Reading an antibody interface on a DUF5348 protein

The target was a DUF5348 domain-containing protein from Ferroacidibacillus organovorans, possibly just one domain of it: MTMYYCDHMDRWCVDTGDTPYWLSCGEGFELCVGKLNLPCRIEFAKGWYIIVNDVALALMEHRRYLITLN

The starting binder was an antibody Fv: VH: EVQLLESGGGVVQPGGSLRLSCAASGFTVGRVYMNWVRQAPGRGLEWVSAISSRRGNTYYADSVKGRFTISRDNSKNTLYLQMNSLRAEDTAVYYCAKFVTGSPSSSHPYDQDYWGQGTLVTVSS VL: DIVMTQSPLSLPVTPGEPASISCRSSQSDVNSFLVQETDWYLQKPGQSPQLLIYLTSNRDSGVPDRFSGSGSGTDFTLKISRVEAEDVGVYYCMQPDGYSYTFGQGTRLEIK

Backbone model:
Amino acid sequence: MTMYYCDHMDRWCVDTGDTPYWLSCGEGFELCVGKLNLPCRIEFAKGWYIIVNDVALALMEHRRYLITLN
Amino acid sequence: EVQLLESGGGVVQPGGSLRLSCAASGFTVGRVYMNWVRQAPGRGLEWVSAISSRRGNTYYADSVKGRFTISRDNSKNTLYLQMNSLRAEDTAVYYCAKFVTGSPSSSHPYDQDYWGQGTLVTVSS
Amino acid sequence: DIVMTQSPLSLPVTPGEPASISCRSSQSDVNSFLVQETDWYLQKPGQSPQLLIYLTSNRDSGVPDRFSGSGSGTDFTLKISRVEAEDVGVYYCMQPDGYSYTFGQGTRLEIK
């Protein structure tokens, strides 16, 4: 699955193929890194970021991320 | 209907300054990732600068860092490019652009691709 | 920084014949958690660029189905199944690169 930034909602959205799934602040999922699925959660402070293995990674709003929902 | 309209181009000497404007209608510039792209006469397209939605983080091509400043005025729904210390190689048509984002199936105006008509900047002695 | 290389740079085509344009990036995205994307633009004489294909293979609204895109990794292709006179112009591929974007150098398509 792919997550992307939805400009008009100021939210990150998952493309499920059907209805868009809007991610909530604090929600957990997995980041696909090659063949690995790493647990993470999405957060908001001064912008959207994810926490992966206790490391904060700022999200690039113009890019699309490979993910798996739990 | 979405429209992007650039203005402020002209002829300027090396070392001079110009400020380009991009007036938008049909969507809110402060809510999207906005870009400047330039094209020197007879040459290809070159990305110049961007400003992020809402937070307004700014990004620049190495060729313009320290000389150009992208900004916006959300009350006027207008994007700007302040160009200082201009050089002959900055001569180009400058476009403001919003690139496609969102789902492949999205029809929302904030997810579509838009370009202005461009404004010509000529830097000559 | 990513360098996008297009081939050919000049493409004379007989009307009604197919055309194919290649775009190669100097490296695949080092962040394997990002979707690899290539967009294709056409700039007709005297006009602003117009989007044809986004996310490698999706046609923009109103783009004829004779245009198709494909590719993965570092190699991407735009195909025109039957070239028409209105297809004349310069074709550019584009990819995001970090917080920025990179364009190919362009392919000029002409009717011969």
């Amino acid at each position: 699955m792919t997550m992307y930034y939805c400009d008009h909602m100021d939210r990150w959205c998952v493309d499920t193929g059907d209805t868009p799934y809007w991610l909530s602040c604090g929600e957990g999922f997995e980041l696909c890194v090659g063949k690995l699925n790493l647990p993470c959660r999405i957060e908001f402070a001064k912008g959207w970021y994810i926490i992966v293995n206790d490391v904060a990674l700022a999200l690039m709003e113009h890019r699309r991320y490979l993910i798996t929902l739990n | 209907e979405v429209q992007l309209l650039e203005s402020g181009g002209g002829v300027v000497q090396p070392g001079g300054s110009l400020r380009l404007s991009c007036a938008a209608s049909g969507f809110t510039v402060g809510r999207v990732y906005m870009n400047w792209v330039r094209q020197a006469p007879g040459r290809g397209l070159e990305w110049v600068s961007a400003i992020s939605s809402r937070r307004g983080n700014t990004y620049y091509a190495d060729s313009v860092k320290g000389r150009f400043t992208i900004s916006r005025d959300n009350s006027k729904n207008t994007l700007y490019l302040q160009m200082n210390s201009l050089r002959a190689e900055d001569t180009a048509v400058y476009y403001c652009a919003k690139f496609v984002t969102g789902s492949p199936s999205s029809s929302h105006p904030y997810d579509q691709d838009y370009w202005g008509q461009g404004t010509l900047v000529t830097v000559s002695s | 920084d990513i360098v996008m290389t297009q081939s050919p740079l000049s493409l004379p085509v007989t009307p009604g014949e197919p055309a194919s344009i290649s775009c190669r990036s100097s490296q695949s995205d080092v962040n394997s958690f990002l979707v690899q994307e290539t967009d294709w633009y056409l700039q007709k004489p005297g006009q602003s660029p117009q989007l044809l294909i986004y996310l490698t293979s999706n046609r923009d609204s109103g783009v004829p189905d004779r245009f198709s895109g494909s590719g993965s990794g570092t190699d991407f292709t735009l195909k025109i199944s039957r070239v028409e006179a209105e297809d004349v112009g310069v074709y550019y591929c584009m990819q995001p690169d970090g917080y920025s974007y990179t364009f190919g150098q362009g392919t000029r398509l002409e009717i011969k």

Binder residues carry the prefix H: for the heavy chain or L: for the light chain, and target residues have no prefix, so H62 is a target histidine. Numbering runs sequentially along each chain and follows no antibody scheme. Every structure and outcome here came from prediction, and no affinity was measured.

The site centered on a target loop, M60 through R64, and the strand that follows it. The light chain's CDR-L1 lay along this stretch, with L:F33 and L:V35 making backbone hydrogen bonds to L66 and R64, and L:E37 forming a salt bridge with R64. CDR-L3 met H62 and R63. The heavy chain reached E61, the strand holding Y4 and Y5, and the short helix holding D7 and H8. A script chose the mutations, and each mutant was built on and compared with the best design so far, which we will call the working design.

We began with H:Y33->Q and H:V100->D, and predicted affinity was much lower. In CDR-H1, the tyrosine ring had rested against E61 and H62, whereas glutamine only grazed H62. In CDR-H3, valine had brushed R64, and aspartate found no lasting partner despite its complementary charge. The loss of the broad aromatic surface was a plausible cost, though the two mutations could not be separated.

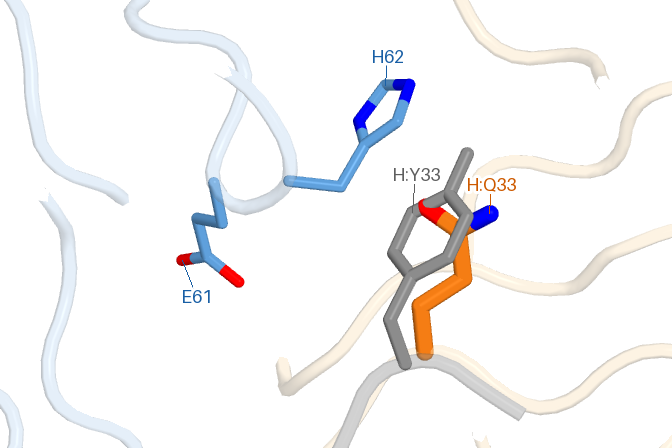
H:Y33->Q beside E61 and H62, with the old side chain in gray, the new one in orange and target residues in blue. Throughout, dashed lines are the polar contacts of just the one model drawn; the text counts only contacts that most of the models share.

The pair H:S53->T and H:Y110->F was disfavored by the calculation. Threonine in CDR-H2 still hydrogen-bonded to E61 and now packed against it, but the backbone hydrogen bond that serine had made was gone. Phenylalanine in CDR-H3 kept the contact with H8 and let go of D7. Nearby, H:V32 left D7 and H:Y33 left E61, suggesting that even these conservative changes had disturbed the heavy chain's fit.

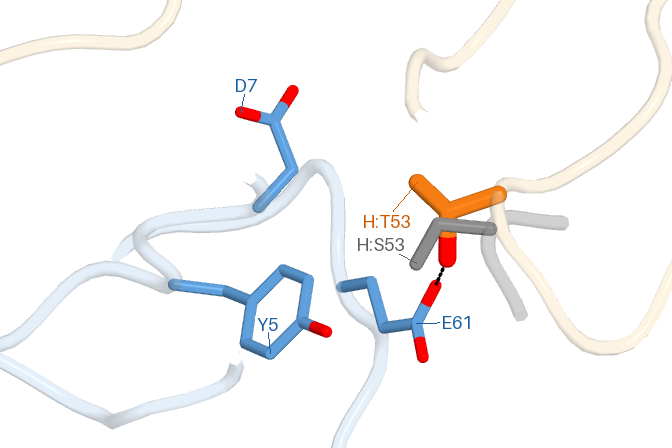
H:S53->T with target residues Y5, D7 and E61.

With H:S103->L and L:P96->D, the mutant was expected to be a far weaker binder. The serine in CDR-H3 had sat against Y4, and the proline in CDR-L3 against R63. The mutant could not be placed reliably on the target, so there were no new contacts to interpret. An aspartate near an arginine looks attractive on paper, but here that did not make a viable combination.

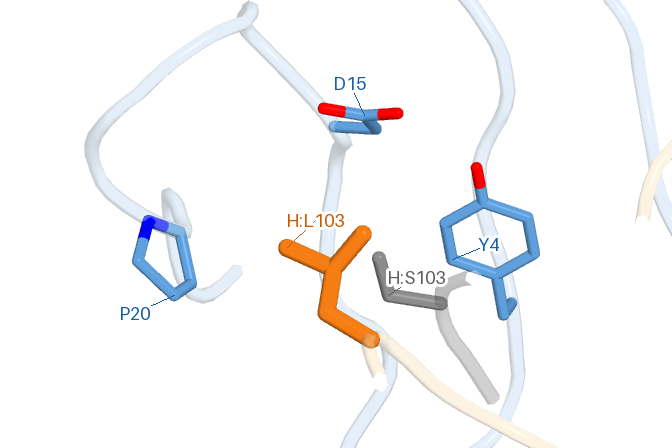
H:S103->L with target residues Y4, D15 and P20.

Next, H:R55->H with L:L34->N was predicted to weaken binding. The CDR-H2 arginine had lain against F44 and hydrogen-bonded to the backbone of K46, while the shorter histidine only packed on K46. The leucine had fitted among M60, R63 and Y65, and the polar asparagine lost M60. Although L:V35 gained contact with Y65, the hydrogen bonds from L:S32 to G34 and from L:F33 to L66 disappeared, as if CDR-L1 had loosened.

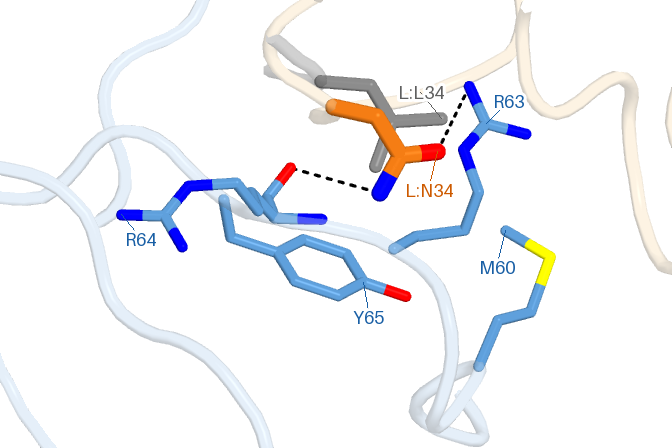
L:L34->N among M60, R63, R64 and Y65.

At the same positions, H:R55->K and L:L34->H were strongly disfavored by the calculation. Lysine preserved the positive charge but hardly reached K46, reproducing neither the packing on F44 nor the backbone hydrogen bond. Histidine kept leucine's neighbors, M60, R63 and Y65, yet L:S32 again lost its bond to G34. Keeping a charge, or a set of neighbors, was evidently no guarantee of keeping the fit.

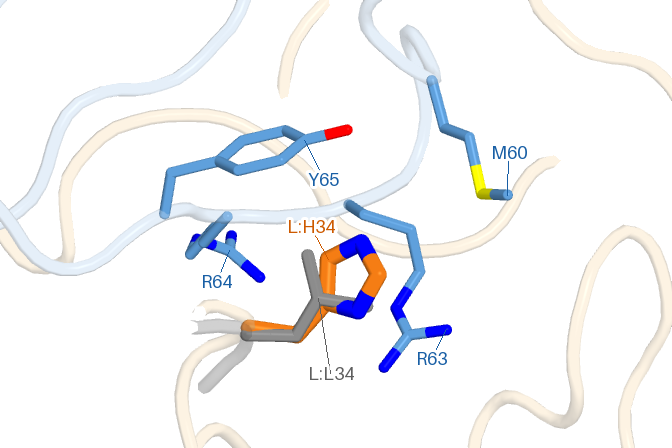
L:L34->H among M60, R63, R64 and Y65.

Two mutations in CDR-H3, H:G102->Y and H:H108->Q, left predicted affinity essentially unchanged. Glycine's backbone hydrogen bond to R64 gave way to a glancing tyrosine contact, and glutamine did not keep histidine's packing on H8. H:R54 traded a hydrogen bond to Y5 for one to the backbone of H8, while H:V32 and H:Y110 drew away from D7. So many losses at no clear cost suggested that this part of the interface could rearrange. The starting Fv remained the working design.

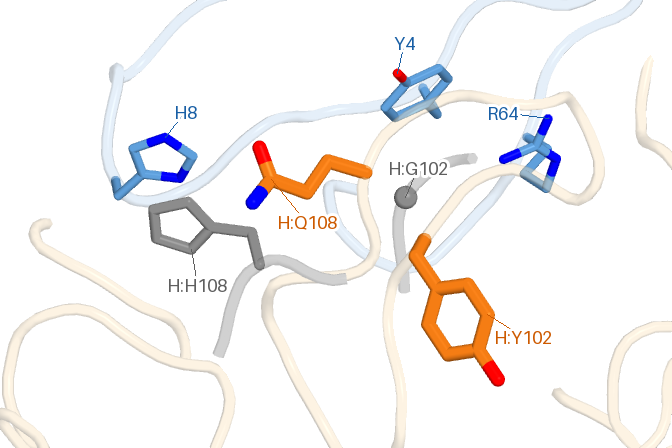
H:G102->Y and H:H108->Q with target residues Y4, H8 and R64.

For L:L55->Q with L:P96->R, predicted affinity was higher. In CDR-L2, glutamine kept leucine's packing on R64 and added a hydrogen bond to it. Arginine kept proline's contact with R63, and also packed on H62 and hydrogen-bonded to its backbone. L:S100 gained a backbone hydrogen bond to H62, while L:Y99 lost its packing there. Long polar side chains can both lie against a loop and bond to it, which may explain the gain, although neither mutation was tested alone. Both were carried into the working design.

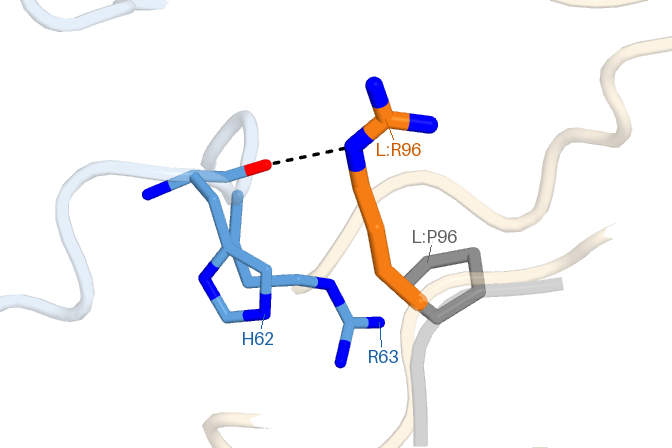
L:P96->R beside H62 and R63.

From there, L:V35->E and L:R96->T were predicted to weaken binding severely, and no trustworthy complex emerged. The valine had packed against T2, R64 and L66 while its backbone paired with R64. Glutamate put a charge into that partly hydrophobic spot, and threonine was probably too short to reach H62 as arginine had. Either could have contributed.

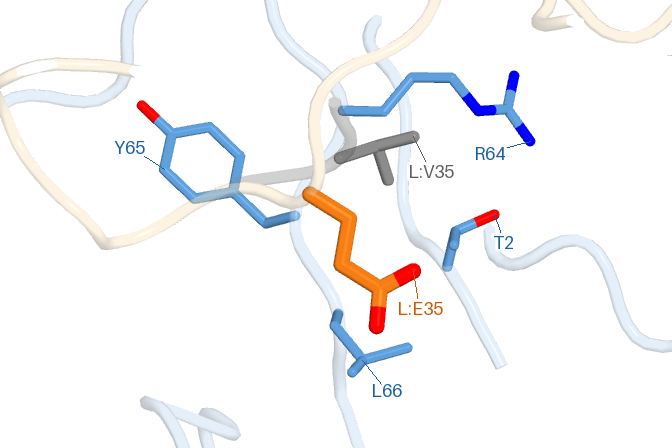
L:V35->E with target residues T2, R64, Y65 and L66.

The calculation disfavored H:K98->H combined with L:S32->F. At the base of CDR-H3, lysine and histidine alike only skimmed D7. In CDR-L1, phenylalanine gained packing on V33 but gave up serine's hydrogen bond to the backbone of G34. H:T101 also lost the hydrogen bond it had been making to D7 and packed on H62 instead. The added hydrophobic contact apparently did not make up for what was lost.

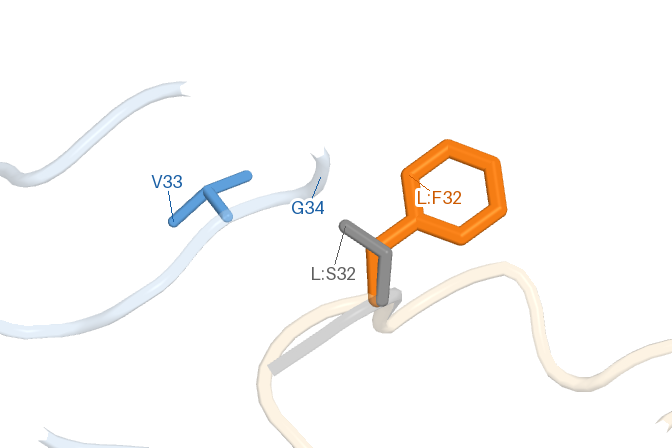
L:S32->F beside V33 and G34.

A much weaker binder was expected from H:V32->M with L:E37->H. The valine in CDR-H1 had packed on D7, and the glutamate had formed the salt bridge to R64. Histidine cannot supply that negative charge, and methionine needs more room than valine. With no dependable binding arrangement for this mutant, those remained possible explanations only.

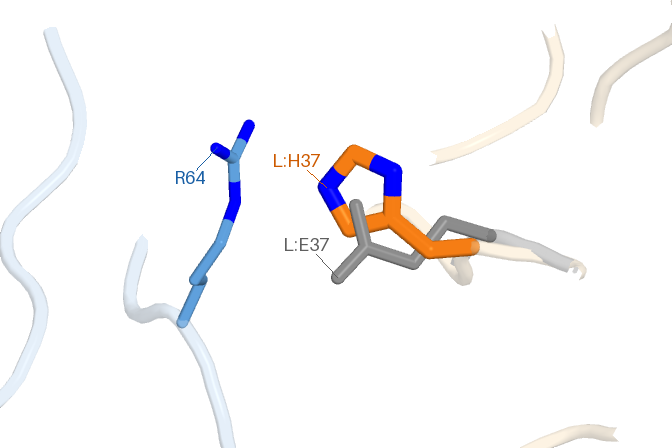
L:E37->H beside R64, with the mutant laid onto the working design's pose.

In CDR-L3, L:D97->H and L:Y99->F gave a lower predicted affinity. Histidine, like aspartate, made only marginal contact with R63, and phenylalanine packed on M60 as tyrosine had. Elsewhere, H:P104 met Y4, and L:V35 and L:R96 gained backbone hydrogen bonds to R63, while H:T101 lost its bond to D7 and L:V35 left T2. These contacts did not clearly explain the result, though removing a negative charge near R63 may have mattered.

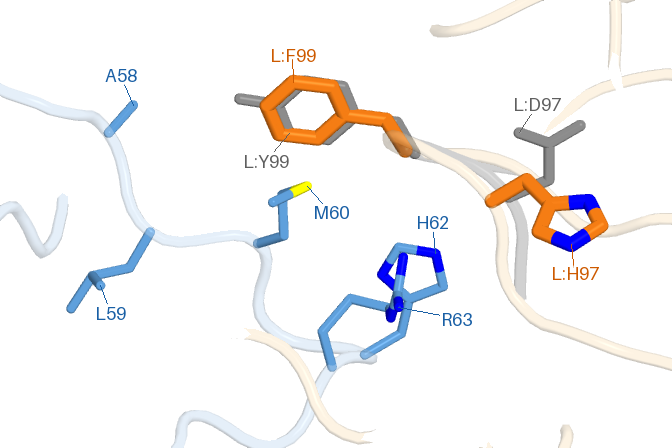
L:Y99->F and L:D97->H with target residues A58, L59, M60, H62 and R63.

Then came H:S52->K and L:F33->L, which the calculation heavily disfavored. Lysine in CDR-H2 packed against E61, which serine had scarcely touched, but formed no salt bridge. Leucine retained phenylalanine's contacts with L31, V33 and Y65 and the backbone pairing with L66, while L:S32 lost its bond to G34. The contacts changed too little to account for so large a drop, but leucine may have filled the hydrophobic patch less completely than a flat ring.

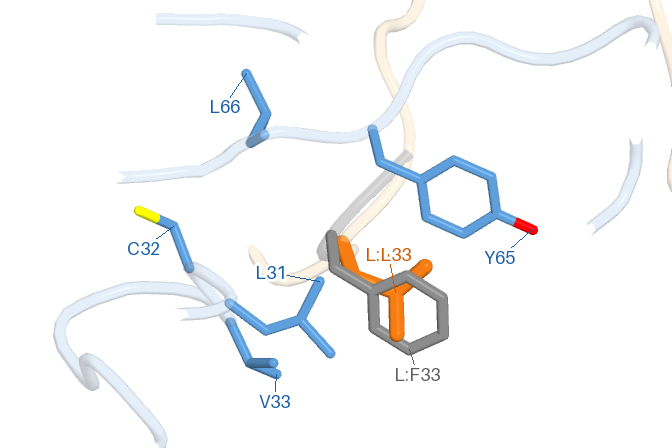
L:F33->L with target residues L31, C32, V33, Y65 and L66.

Predicted affinity fell sharply with H:S103->K and L:Q36->G. Lysine kept serine's packing on Y4 and added a salt bridge to D15. Glycine removed a slight contact with R63, and L:S100 lost its backbone hydrogen bond to H62. An exposed salt bridge often contributes little, and glycine may have made CDR-L1 too flexible. Both larger residues tried at H:S103 had now appeared in poorly predicted mutants, though each had a companion mutation.

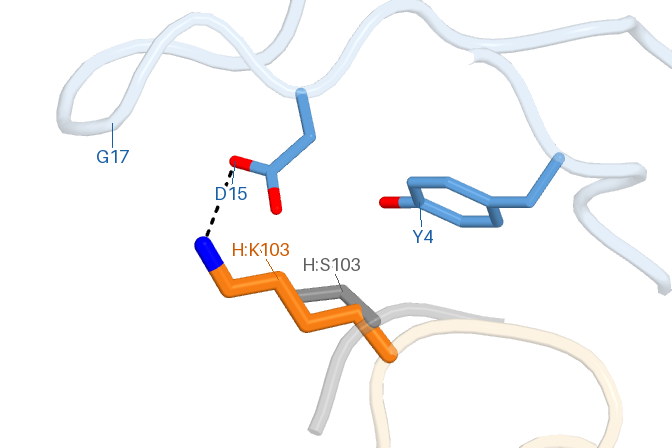
H:S103->K with target residues Y4, D15 and G17.

The mutant carrying H:H108->N and L:Q36->D was expected to be a weaker binder. Asparagine replaced packing on H8 with a hydrogen bond, and H:R54 gained a bond to the H8 backbone. Aspartate, however, held no steady contact where glutamine had brushed R63. H:R55 lost packing on K46, and both H:T101 and H:Y110 lost D7. Since neither replacement of L:Q36 touched the target consistently, that glutamine may have mattered more for the loop's shape than for direct contact.

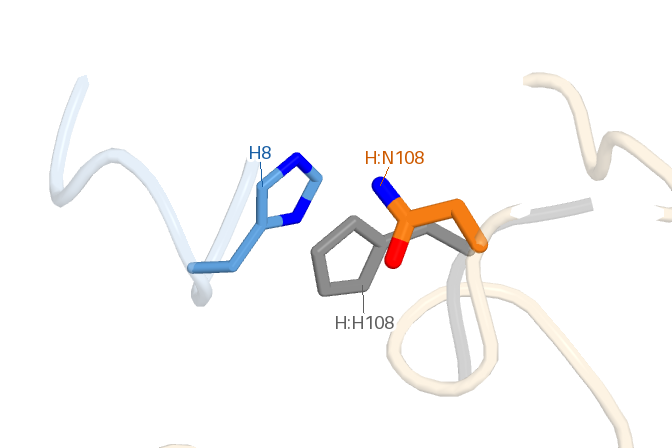
H:H108->N beside H8.

Pairing L:F33->L with L:E37->D was predicted to weaken binding greatly. Aspartate preserved the salt bridge to R64. Leucine held on to L31, Y65 and the backbone of L66 but lost V33, and the bond from L:S32 to G34 vanished again. The shorter acid might have tugged on the loop. Still, a large drop with each of two different partners cast suspicion on the loss of the phenylalanine.

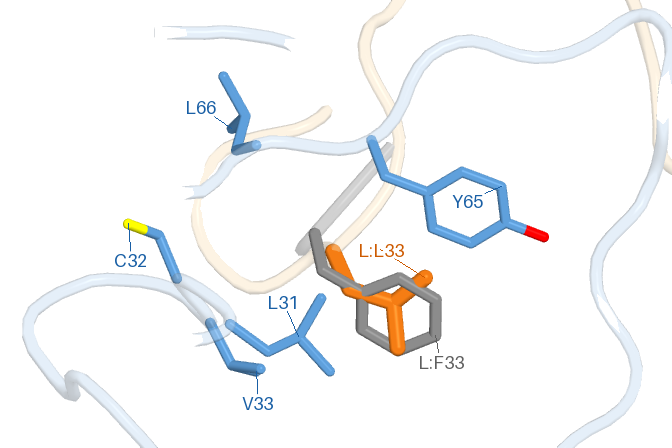
L:F33->L with target residues L31, C32, V33, Y65 and L66.

Within CDR-H3, H:S106->V and H:Y110->P were favored by the calculation. Serine had made no persistent contact, whereas valine packed on Y4 and P20, two rings well suited to a small hydrophobic side chain. Proline gave up tyrosine's contacts with D7 and H8. H:H108 switched from packing on H8 to a backbone hydrogen bond, H:R54 bonded to the H8 backbone, and H:T101 moved from D7 to H62, while H:V32 also left D7. Proline may have reshaped the loop so that valine could reach its patch, but the credit belonged to the pair. Both joined the working design.

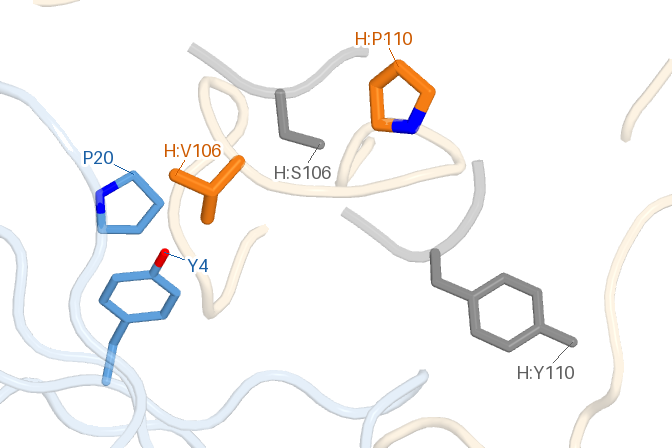
H:S106->V and H:Y110->P with Y4 and P20, the earlier binder laid onto the new pose.

With H:R31->S and L:L34->V, predicted affinity was lower. In CDR-H1, serine just skirted D7, as arginine had. Valine kept R63 and Y65 but no longer reached M60. Asparagine had lost the same contact and histidine had kept it, yet all three belonged to disfavored mutants, so leucine's combination of length, shape and hydrophobicity probably suited this spot.

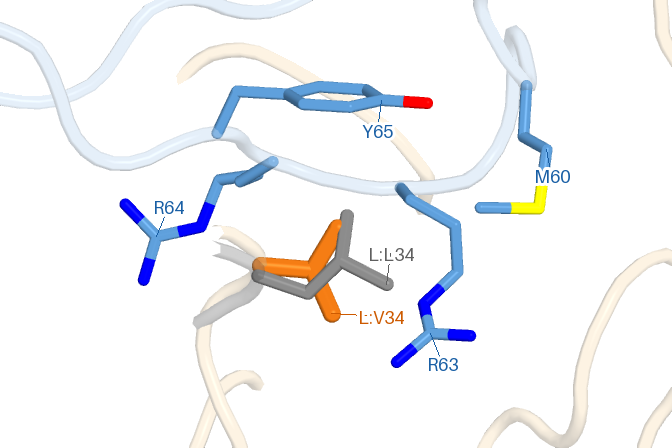
L:L34->V among M60, R63, R64 and Y65.

The best design overall carried L:L55->Q, L:P96->R, H:S106->V and H:Y110->P. It was expected to bind more strongly than the starting Fv, and its interface was predicted with confidence.

Its sequence was: VH: EVQLLESGGGVVQPGGSLRLSCAASGFTVGRVYMNWVRQAPGRGLEWVSAISSRRGNTYYADSVKGRFTISRDNSKNTLYLQMNSLRAEDTAVYYCAKFVTGSPSVSHPPDQDYWGQGTLVTVSS VL: DIVMTQSPLSLPVTPGEPASISCRSSQSDVNSFLVQETDWYLQKPGQSPQLLIYQTSNRDSGVPDRFSGSGSGTDFTLKISRVEAEDVGVYYCMQRDGYSYTFGQGTRLEIK

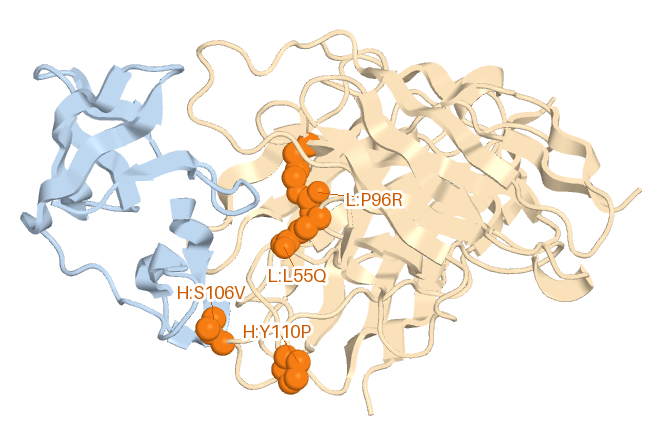
The whole final complex, with the target in pale blue, the binder in pale orange and side chains that differ from the start as orange spheres.

So what did this target want? With the caution that mutations always came in pairs, the predictions favored an intact CDR-L1: an aromatic ring at L:F33 against L31, V33 and Y65, leucine at L:L34 reaching M60, a small hydrophobic residue at L:V35, and glutamate at L:E37 facing R64. Around H62, R63 and R64, they favored long polar side chains at L:R96 and L:Q55, although the glutamine's hydrogen bond did not persist in the final model.

On the heavy chain, they favored an aromatic H:Y33 and a small hydroxyl at H:S53 beside E61, and arginine at H:R55, which ended up packing on F44, K46 and G47 and forming a salt bridge with D10. CDR-H3 offered room for change, with a small H:S103 retained and a hydrophobic H:V106 on Y4 and P20, accompanied by H:P110. The predictions argued against shrinking the hydrophobic residues of CDR-L1 or making them polar, against replacing L:Q36 merely because it had little contact, and against assuming that a conservative swap or a new salt bridge would improve the design.